# Mutating a minibinder against a Dankookia rubra calcium-binding protein

The target is a calcium-binding protein from Dankookia rubra, possibly a single domain of it.

Target sequence: MQPAPNQPMGFCLGLIFRRTTMGSRTGSDAHDVIFGSAGADLLSGMGGNDMLFGGAGADTIISGTNIDVLIGGAGADTFIFQRGDGADLIADARIGIDHVLIIGVEQDEVSFHAGEDGTLQAWYGGTDGSAADHGTITLSGYTMNDVGAMRDLFIFG

Starting minibinder, 63 residues: QYRRFEIPGYTLELEPVIYAAFLAYLATLDSEEDRAAFDEMMIEFAEELEDGEEPEGIRVRRR

The predicted pose of the binder on its target:
Amino acid sequence: MQPAPNQPMGFCLGLIFRRTTMGSRTGSDAHDVIFGSAGADLLSGMGGNDMLFGGAGADTIISGTNIDVLIGGAGADTFIFQRGDGADLIADARIGIDHVLIIGVEQDEVSFHAGEDGTLQAWYGGTDGSAADHGTITLSGYTMNDVGAMRDLFIFG
Amino acid sequence: QYRRFEIPGYTLELEPVIYAAFLAYLATLDSEEDRAAFDEMMIEFAEELEDGEEPEGIRVRRR
């Protein structure tokens, strides 16, 4: 079961799956794909561009840094972000069911914008309003018409 | 309707939202090495699914 030798810098094969057990799954600083179980799971991508699936159950999903793609799945899921987490996508957030928590960021430090394809983005934690100076959460399935409803998805403070 | 996602030796059948997430994730990978590593990881995942239970929204078929 030895990992592949001599992987290039910035790339590493990560943990993929524990099929039957609720619990914690943590990636690496490489690109990882992580699947949760049918129970309540804690998933953490860490660094690298990651894909995290919660599955069934009420899952907690921590994106980590860099560009991540997050799928909550069934159940009331919580997506957790903090300053420095980069640009991430939540593929299936459900207003009134799931929640997005941005640690250490107040409501007035979050603004909503349309991305290039019109998809809703939350920008958070920036100091000058530029894309390079903040985190971004893209919310698939939503547009700027949905900004008023984001109070039912986001948790601040 | 499940969507087909081809990897060496296997076809994954993915629910539409999962399929879209796979495509979005692949778009974040900048190099052929990263894509090849993804394929290797997905082959190992597919082999595990053959021996156990498939996650919701993902099915595996050997080719």

The site is a largely hydrophobic strand surface formed by the target's Val33, Phe35, Met51, Phe53, Val69 and Ile71, bordered by loops and by helical Phe17 and Arg18. Every structure and outcome here is a model prediction, not an experimental result. Each variant is compared with the parent sequence, the best design up to that point.

## M41F

Binder Met41, in helix 2, rests on target Leu13 and Val33. The variant is predicted to bind neither more strongly nor more weakly, so the parent stays. Its placement is uncertain, leaving the ring's contacts unknown.

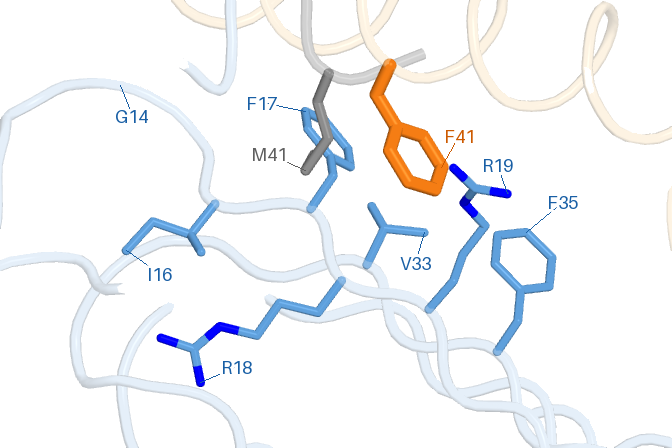
M41F near target Phe17 and Val33, with the old side chain gray, the new one orange and target residues blue. Throughout, dashed lines are the polar contacts of just the one model drawn; some don't hold up in repeat predictions, and the text doesn't count them.

## M41K and E56D

Met41 now becomes lysine, while binder loop residue Glu56, which grazes target Ala56 and Ala74, is shortened. Modelled binding is superior, and this becomes the parent sequence. Lys41 keeps Val33, and Asp56 brushes target Phe53 and Ala74. The binder shifts, bringing its Met42 onto target Phe35 and its Pro55 onto Phe53. That reseating may explain the gain, though neither mutation can be credited alone.

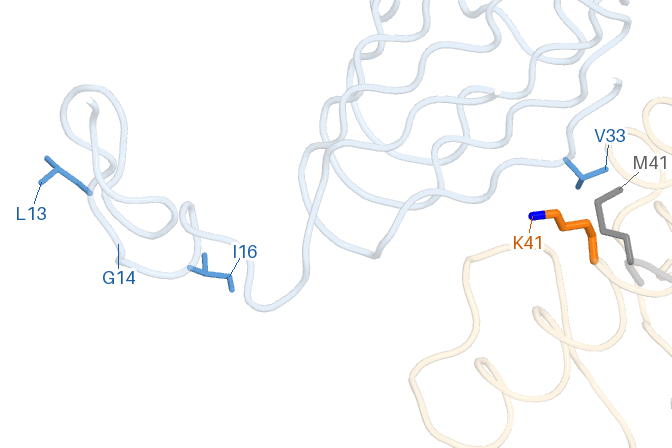
M41K with target Leu13, Gly14, Ile16 and Val33.

## F38W and D56V

Binder Phe38, in helix 2, lies against target Val33, while Asp56 only skims the target. The variant is expected to bind less strongly and is dropped. No reliable pose emerges; tryptophan may be too bulky, or valine may distort the loop.

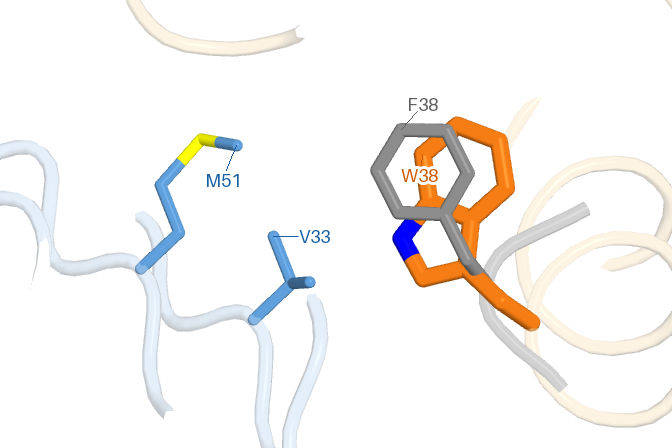
F38W with target Val33 and Met51.

## A24Q and Y25F

In binder helix 1, Ala24 grazes target Val69 and Leu89. Tyr25 sits among target Val33, Asn49, Asp50, Met51 and Val69, hydrogen bonding to the backbone of Asp32 and Asn49. The variant is predicted to be neither stronger nor weaker, and the parent stays. In a shifted pose, Gln24 reaches Leu89 and Phe25 keeps most of the packing without the hydrogen bonds. The ring may matter more than the hydroxyl, unless glutamine compensates.

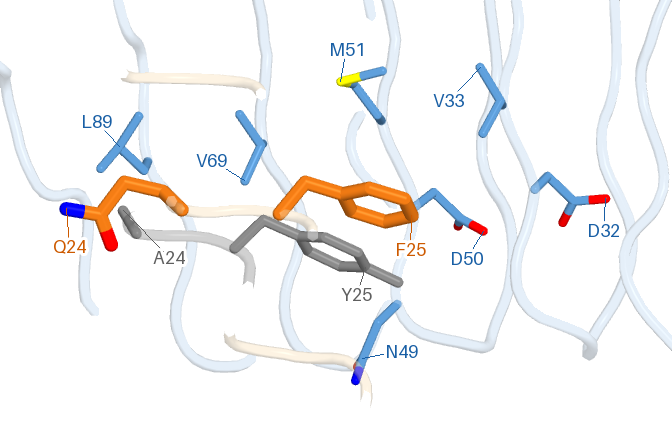
A24Q and Y25F with target Val33, Asn49, Met51, Val69 and Leu89.

## A21F

Binder Ala21, in helix 1, meets target Ile71. Against the parent, computed binding is far inferior, and the mutation is discarded. The model cannot place this variant confidently; a phenyl ring probably does not fit where the helix approaches so closely.

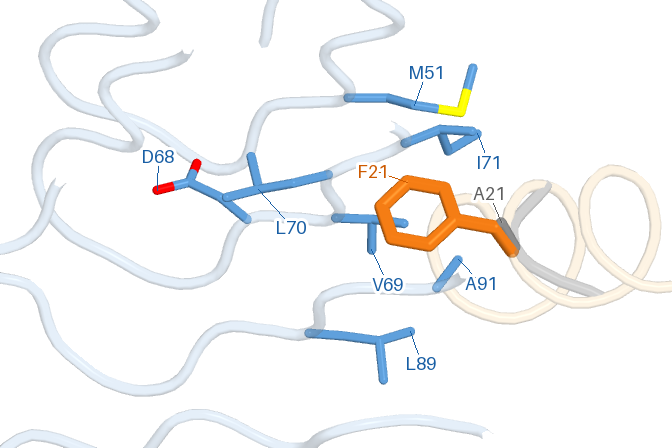
A21F laid onto the earlier pose, near target Val69, Ile71 and Leu89.

## D34I

Binder Asp34, in helix 2, contacts target His31. The variant is expected to bind less strongly and is set aside. Its pose is unresolved, but a polar partner plausibly suits histidine better than a branched hydrocarbon does.

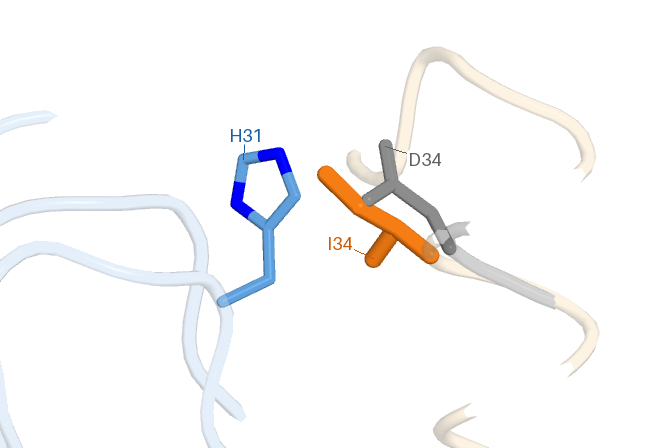
D34I laid onto the earlier pose, beside target His31.

## F22V and D34L

Binder Phe22, in helix 1, leans on target Met51, and Asp34 is again the residue beside target His31. The variant is the weaker predicted binder, with no dependable pose, and is not kept. Given D34I, losing the aspartate could be explanation enough.

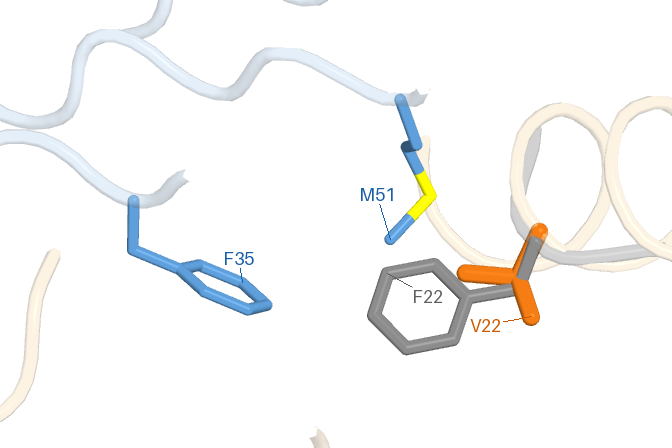
F22V with target Phe35 and Met51.

## Y25K and D34L

D34L is now paired with replacing binder Tyr25, the ring over target Met51 and Val69. Modelled binding is far inferior, so the parent stands. The docking is uncertain, but lysine would bring charge onto a hydrophobic patch, probably compounding the loss of Asp34.

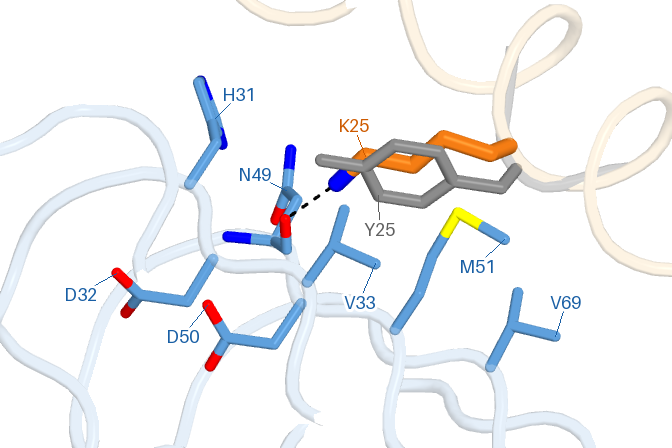
Y25K with target Val33, Asn49, Met51 and Val69.

## I18W

Binder Ile18, in helix 1, touches target Phe53 and Ile71. The variant is expected to bind less strongly and is dropped. It finds no convincing position, perhaps because the indole overfills this space.

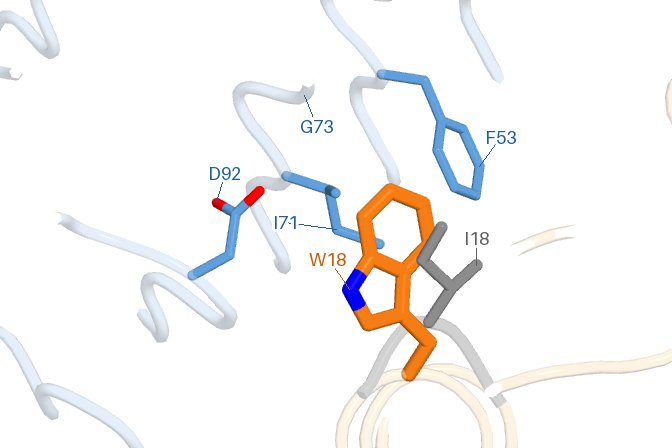
I18W with target Phe53, Ile71, Gly73 and Asp92.

## E32P and M42I

In binder helix 2, Glu32 has no lasting target contact, and Met42 rests on target Phe35. The variant is the stronger predicted binder and becomes the parent sequence. Pro32 stays off the interface and Ile42 keeps Phe35, so the contacts do not explain the gain. Either stiffer residue might help organize the binder.

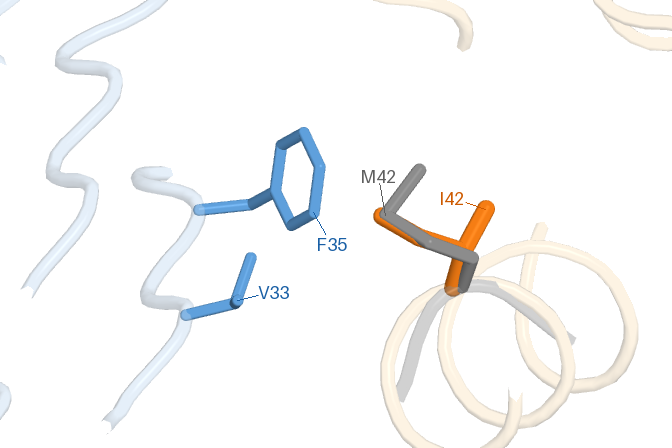
M42I with target Val33 and Phe35.

## Y25W and F38P

Binder Tyr25 and Phe38 both bear on target Val33, with Tyr25 also bonding to the target's Asn49 backbone. Computed binding is far inferior, and both mutations are discarded. No trustworthy complex forms; tryptophan may crowd the site, and proline may break helix 2.

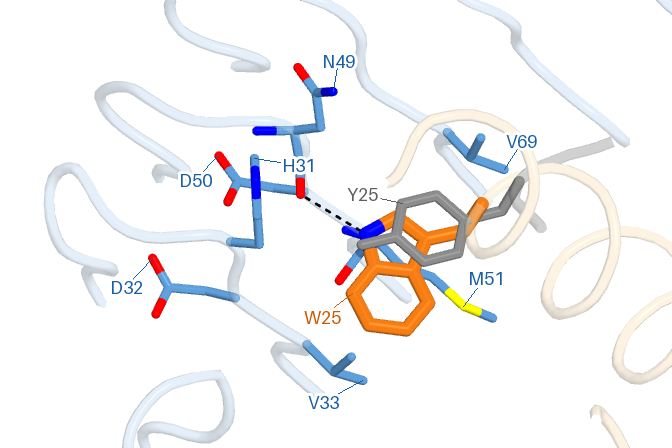
Y25W with target Val33, Asn49, Met51 and Val69.

## Y25K and K41A

Binder Tyr25 is changed together with Lys41, which here touches target Val33 and forms a salt bridge with target Asp32. The variant is expected to bind far less strongly, and the parent stays. The pose is unreliable. Losing the ring is the likelier cause, though alanine also gives up the salt bridge.

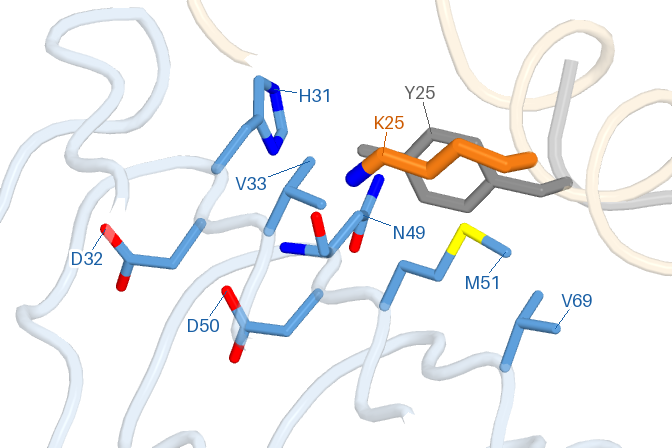
Y25K with target Asp32, Val33, Met51 and Val69.

## Y25L

Binder Tyr25, on its patch around target Met51, is now changed alone. The variant is by far the weaker predicted binder, cannot be docked confidently, and is dropped. Hydrophobicity alone is apparently insufficient: the patch seems to need a flat ring.

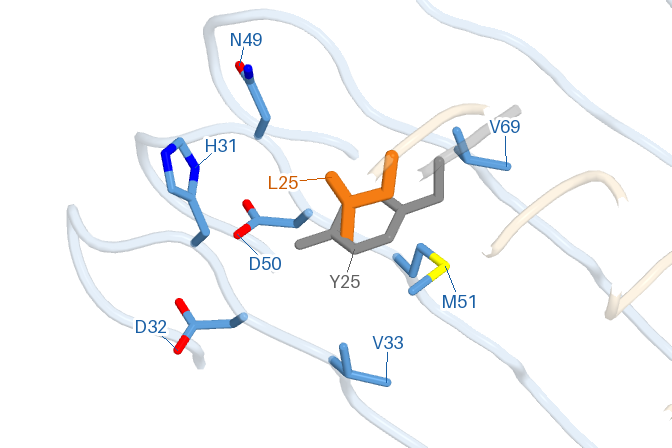
Y25L with target Val33, Asp50, Met51 and Val69.

## P55Y

Binder Pro55, in strand 3, touches target Phe53. Modelled binding is far superior, and the variant becomes the parent sequence. Tyr55 spreads across target Arg19, Ala38, Phe53 and Gly55, hydrogen bonding to the backbone of Ser37, Ala38 and Ala56. Binder Asp56 also settles onto Phe53 and Gly55. Tyrosine probably covers surface and finds polar partners that proline cannot reach.

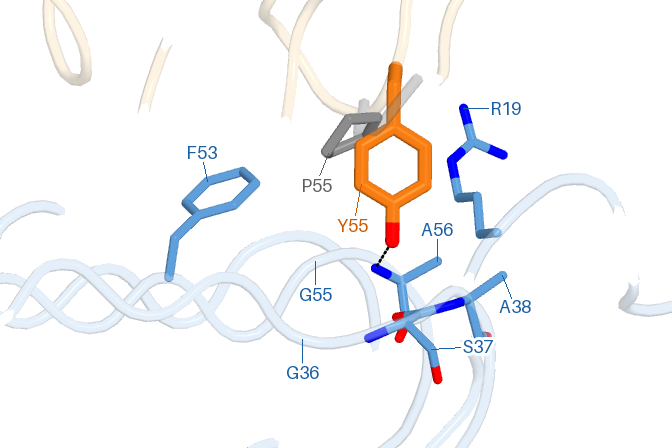
P55Y with target Arg19, Ser37, Ala38, Phe53, Gly55 and Ala56.

## K41E and I42R

Binder Lys41 and Ile42 lie on target Val33 and Phe35, respectively. The variant is expected to bind far less strongly and is not kept. Its placement is unclear; arginine may bury a charge against Phe35, or glutamate may repel target Asp32.

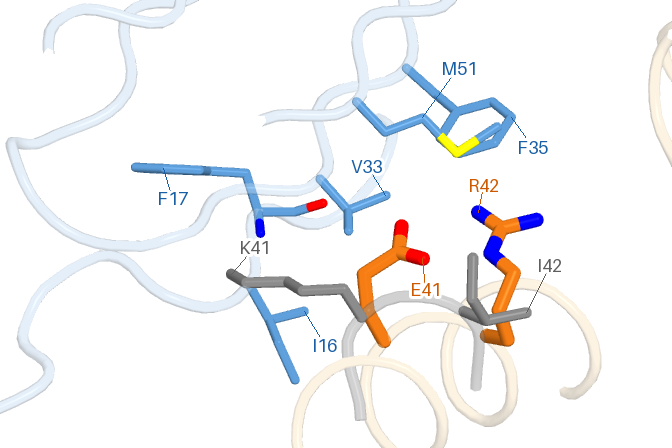
K41E and I42R with target Phe17, Val33, Phe35 and Met51.

## K41E and E48Q

K41E is next paired with a change to binder Glu48, in helix 2, which only brushes target Arg18 and Arg19. The variant is predicted to be neither stronger nor weaker, so the parent stays. Glu41 holds target Val33 despite the like charge of nearby Asp32, and Gln48 makes no lasting contact. This tolerance points to I42R as the previous variant's main problem.

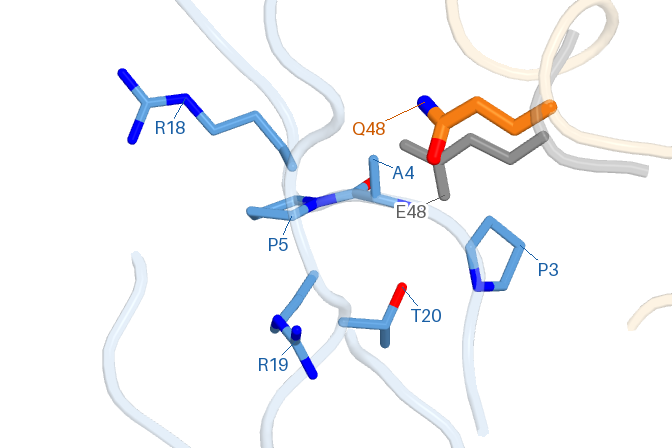
E48Q with target Arg18, Arg19 and Thr20.

## T28R and K41I

Binder Thr28, in helix 1, contacts target Asn49 and Ile67, with a backbone hydrogen bond to Asn49; Lys41 lies on target Val33. Computed binding is far inferior, and the pair is discarded. Ile41 adds target Leu13 and Gly14, but Arg28 keeps only Ile67, and binder Leu29 and Asp34 leave target His31. Loosening that edge probably outweighs the added packing, though the mutations cannot be separated.

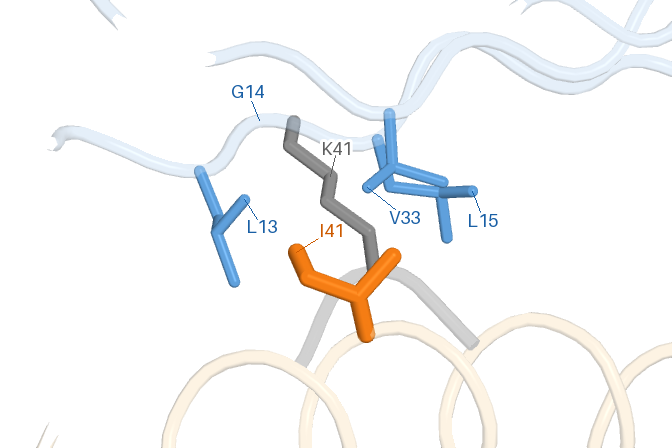
K41I with target Leu13, Gly14, Leu15 and Val33.

## E50D and I58E

Binder loop residue Glu50 grazes target Arg18, and Ile58, in strand 4, rests on target Phe53. The variant is expected to bind far less strongly and is dropped. Asp50 still grazes Arg18, but Glu58 loses contact, the pose shifts, and binder Glu53 loses its salt bridge to Arg18. A carboxylate is probably a poor neighbor for the Phe53 ring.

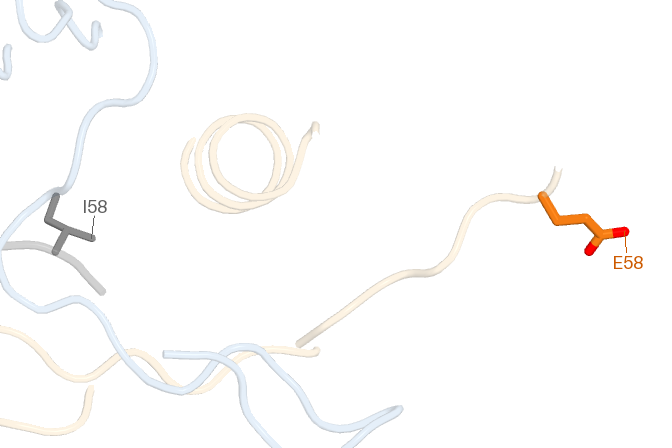
I58E, with the old binder laid onto the new pose and no target residue close enough to draw.

## V17K and F22G

In binder helix 1, Val17 touches target Ala91 and Asp92, and Phe22 touches target Met51. The variant is the stronger predicted binder and becomes the parent sequence. Lys17 lies against Asp92, while Gly22 hardly reaches Met51. Binder Tyr55 gains target Phe35 and trades its backbone bonds with Ser37 and Ala38 for one with Phe53. Charge complementarity or a reseated helix may help, but neither mutation is tested alone.

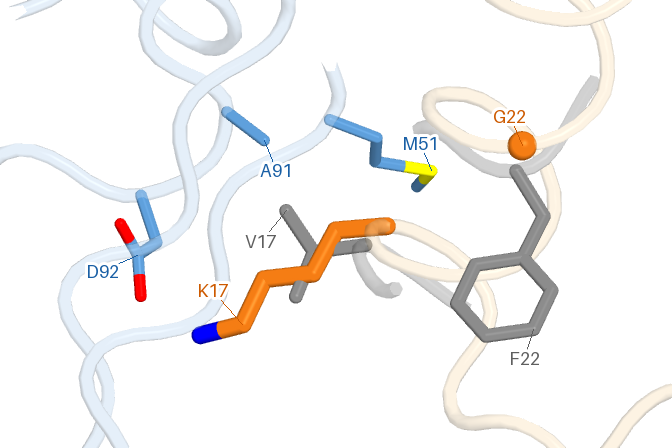
V17K and F22G with target Met51, Ala91 and Asp92.

## The resulting design

The best design carries V17K, F22G, E32P, M41K, M42I, P55Y and E56D. It is predicted to bind far better than the starting sequence, with a confidently modelled interface.

Final sequence: QYRRFEIPGYTLELEPKIYAAGLAYLATLDSPEDRAAFDEKIIEFAEELEDGEEYDGIRVRRR

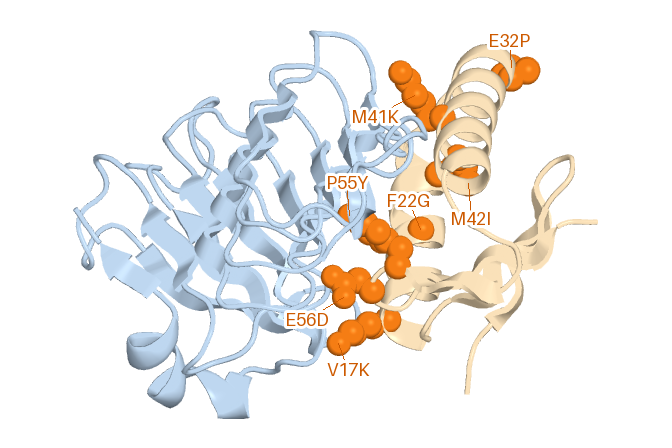
The final complex, with the target pale blue, the binder pale orange and the changed side chains as orange spheres.

## What this target wants

The predictions favor aromatic anchors at binder positions 25 and 55. Position 25 wants tyrosine, or perhaps phenylalanine, over target Met51 and Val69. Tyrosine at 55, the clearest single gain, covers target Phe17, Phe35 and Phe53 while bonding to the backbone.

Around these, the predictions favor a small residue at binder position 21 and hydrophobic side chains at 38, 42 and 58, facing target Val33, Phe35 and Phe53. At the rim, they favor keeping binder Thr28 by target Asn49 and binder Asp34 by target His31. Position 41 tolerates long side chains of either charge, and 22 can do without its ring, at least alongside Lys17.

Avoid bulky rings at 18 and 21, leucine at 25 and isoleucine at 34. On the weaker evidence of paired mutations, also avoid charge at 25, 42 and 58, and tryptophan or proline at 38.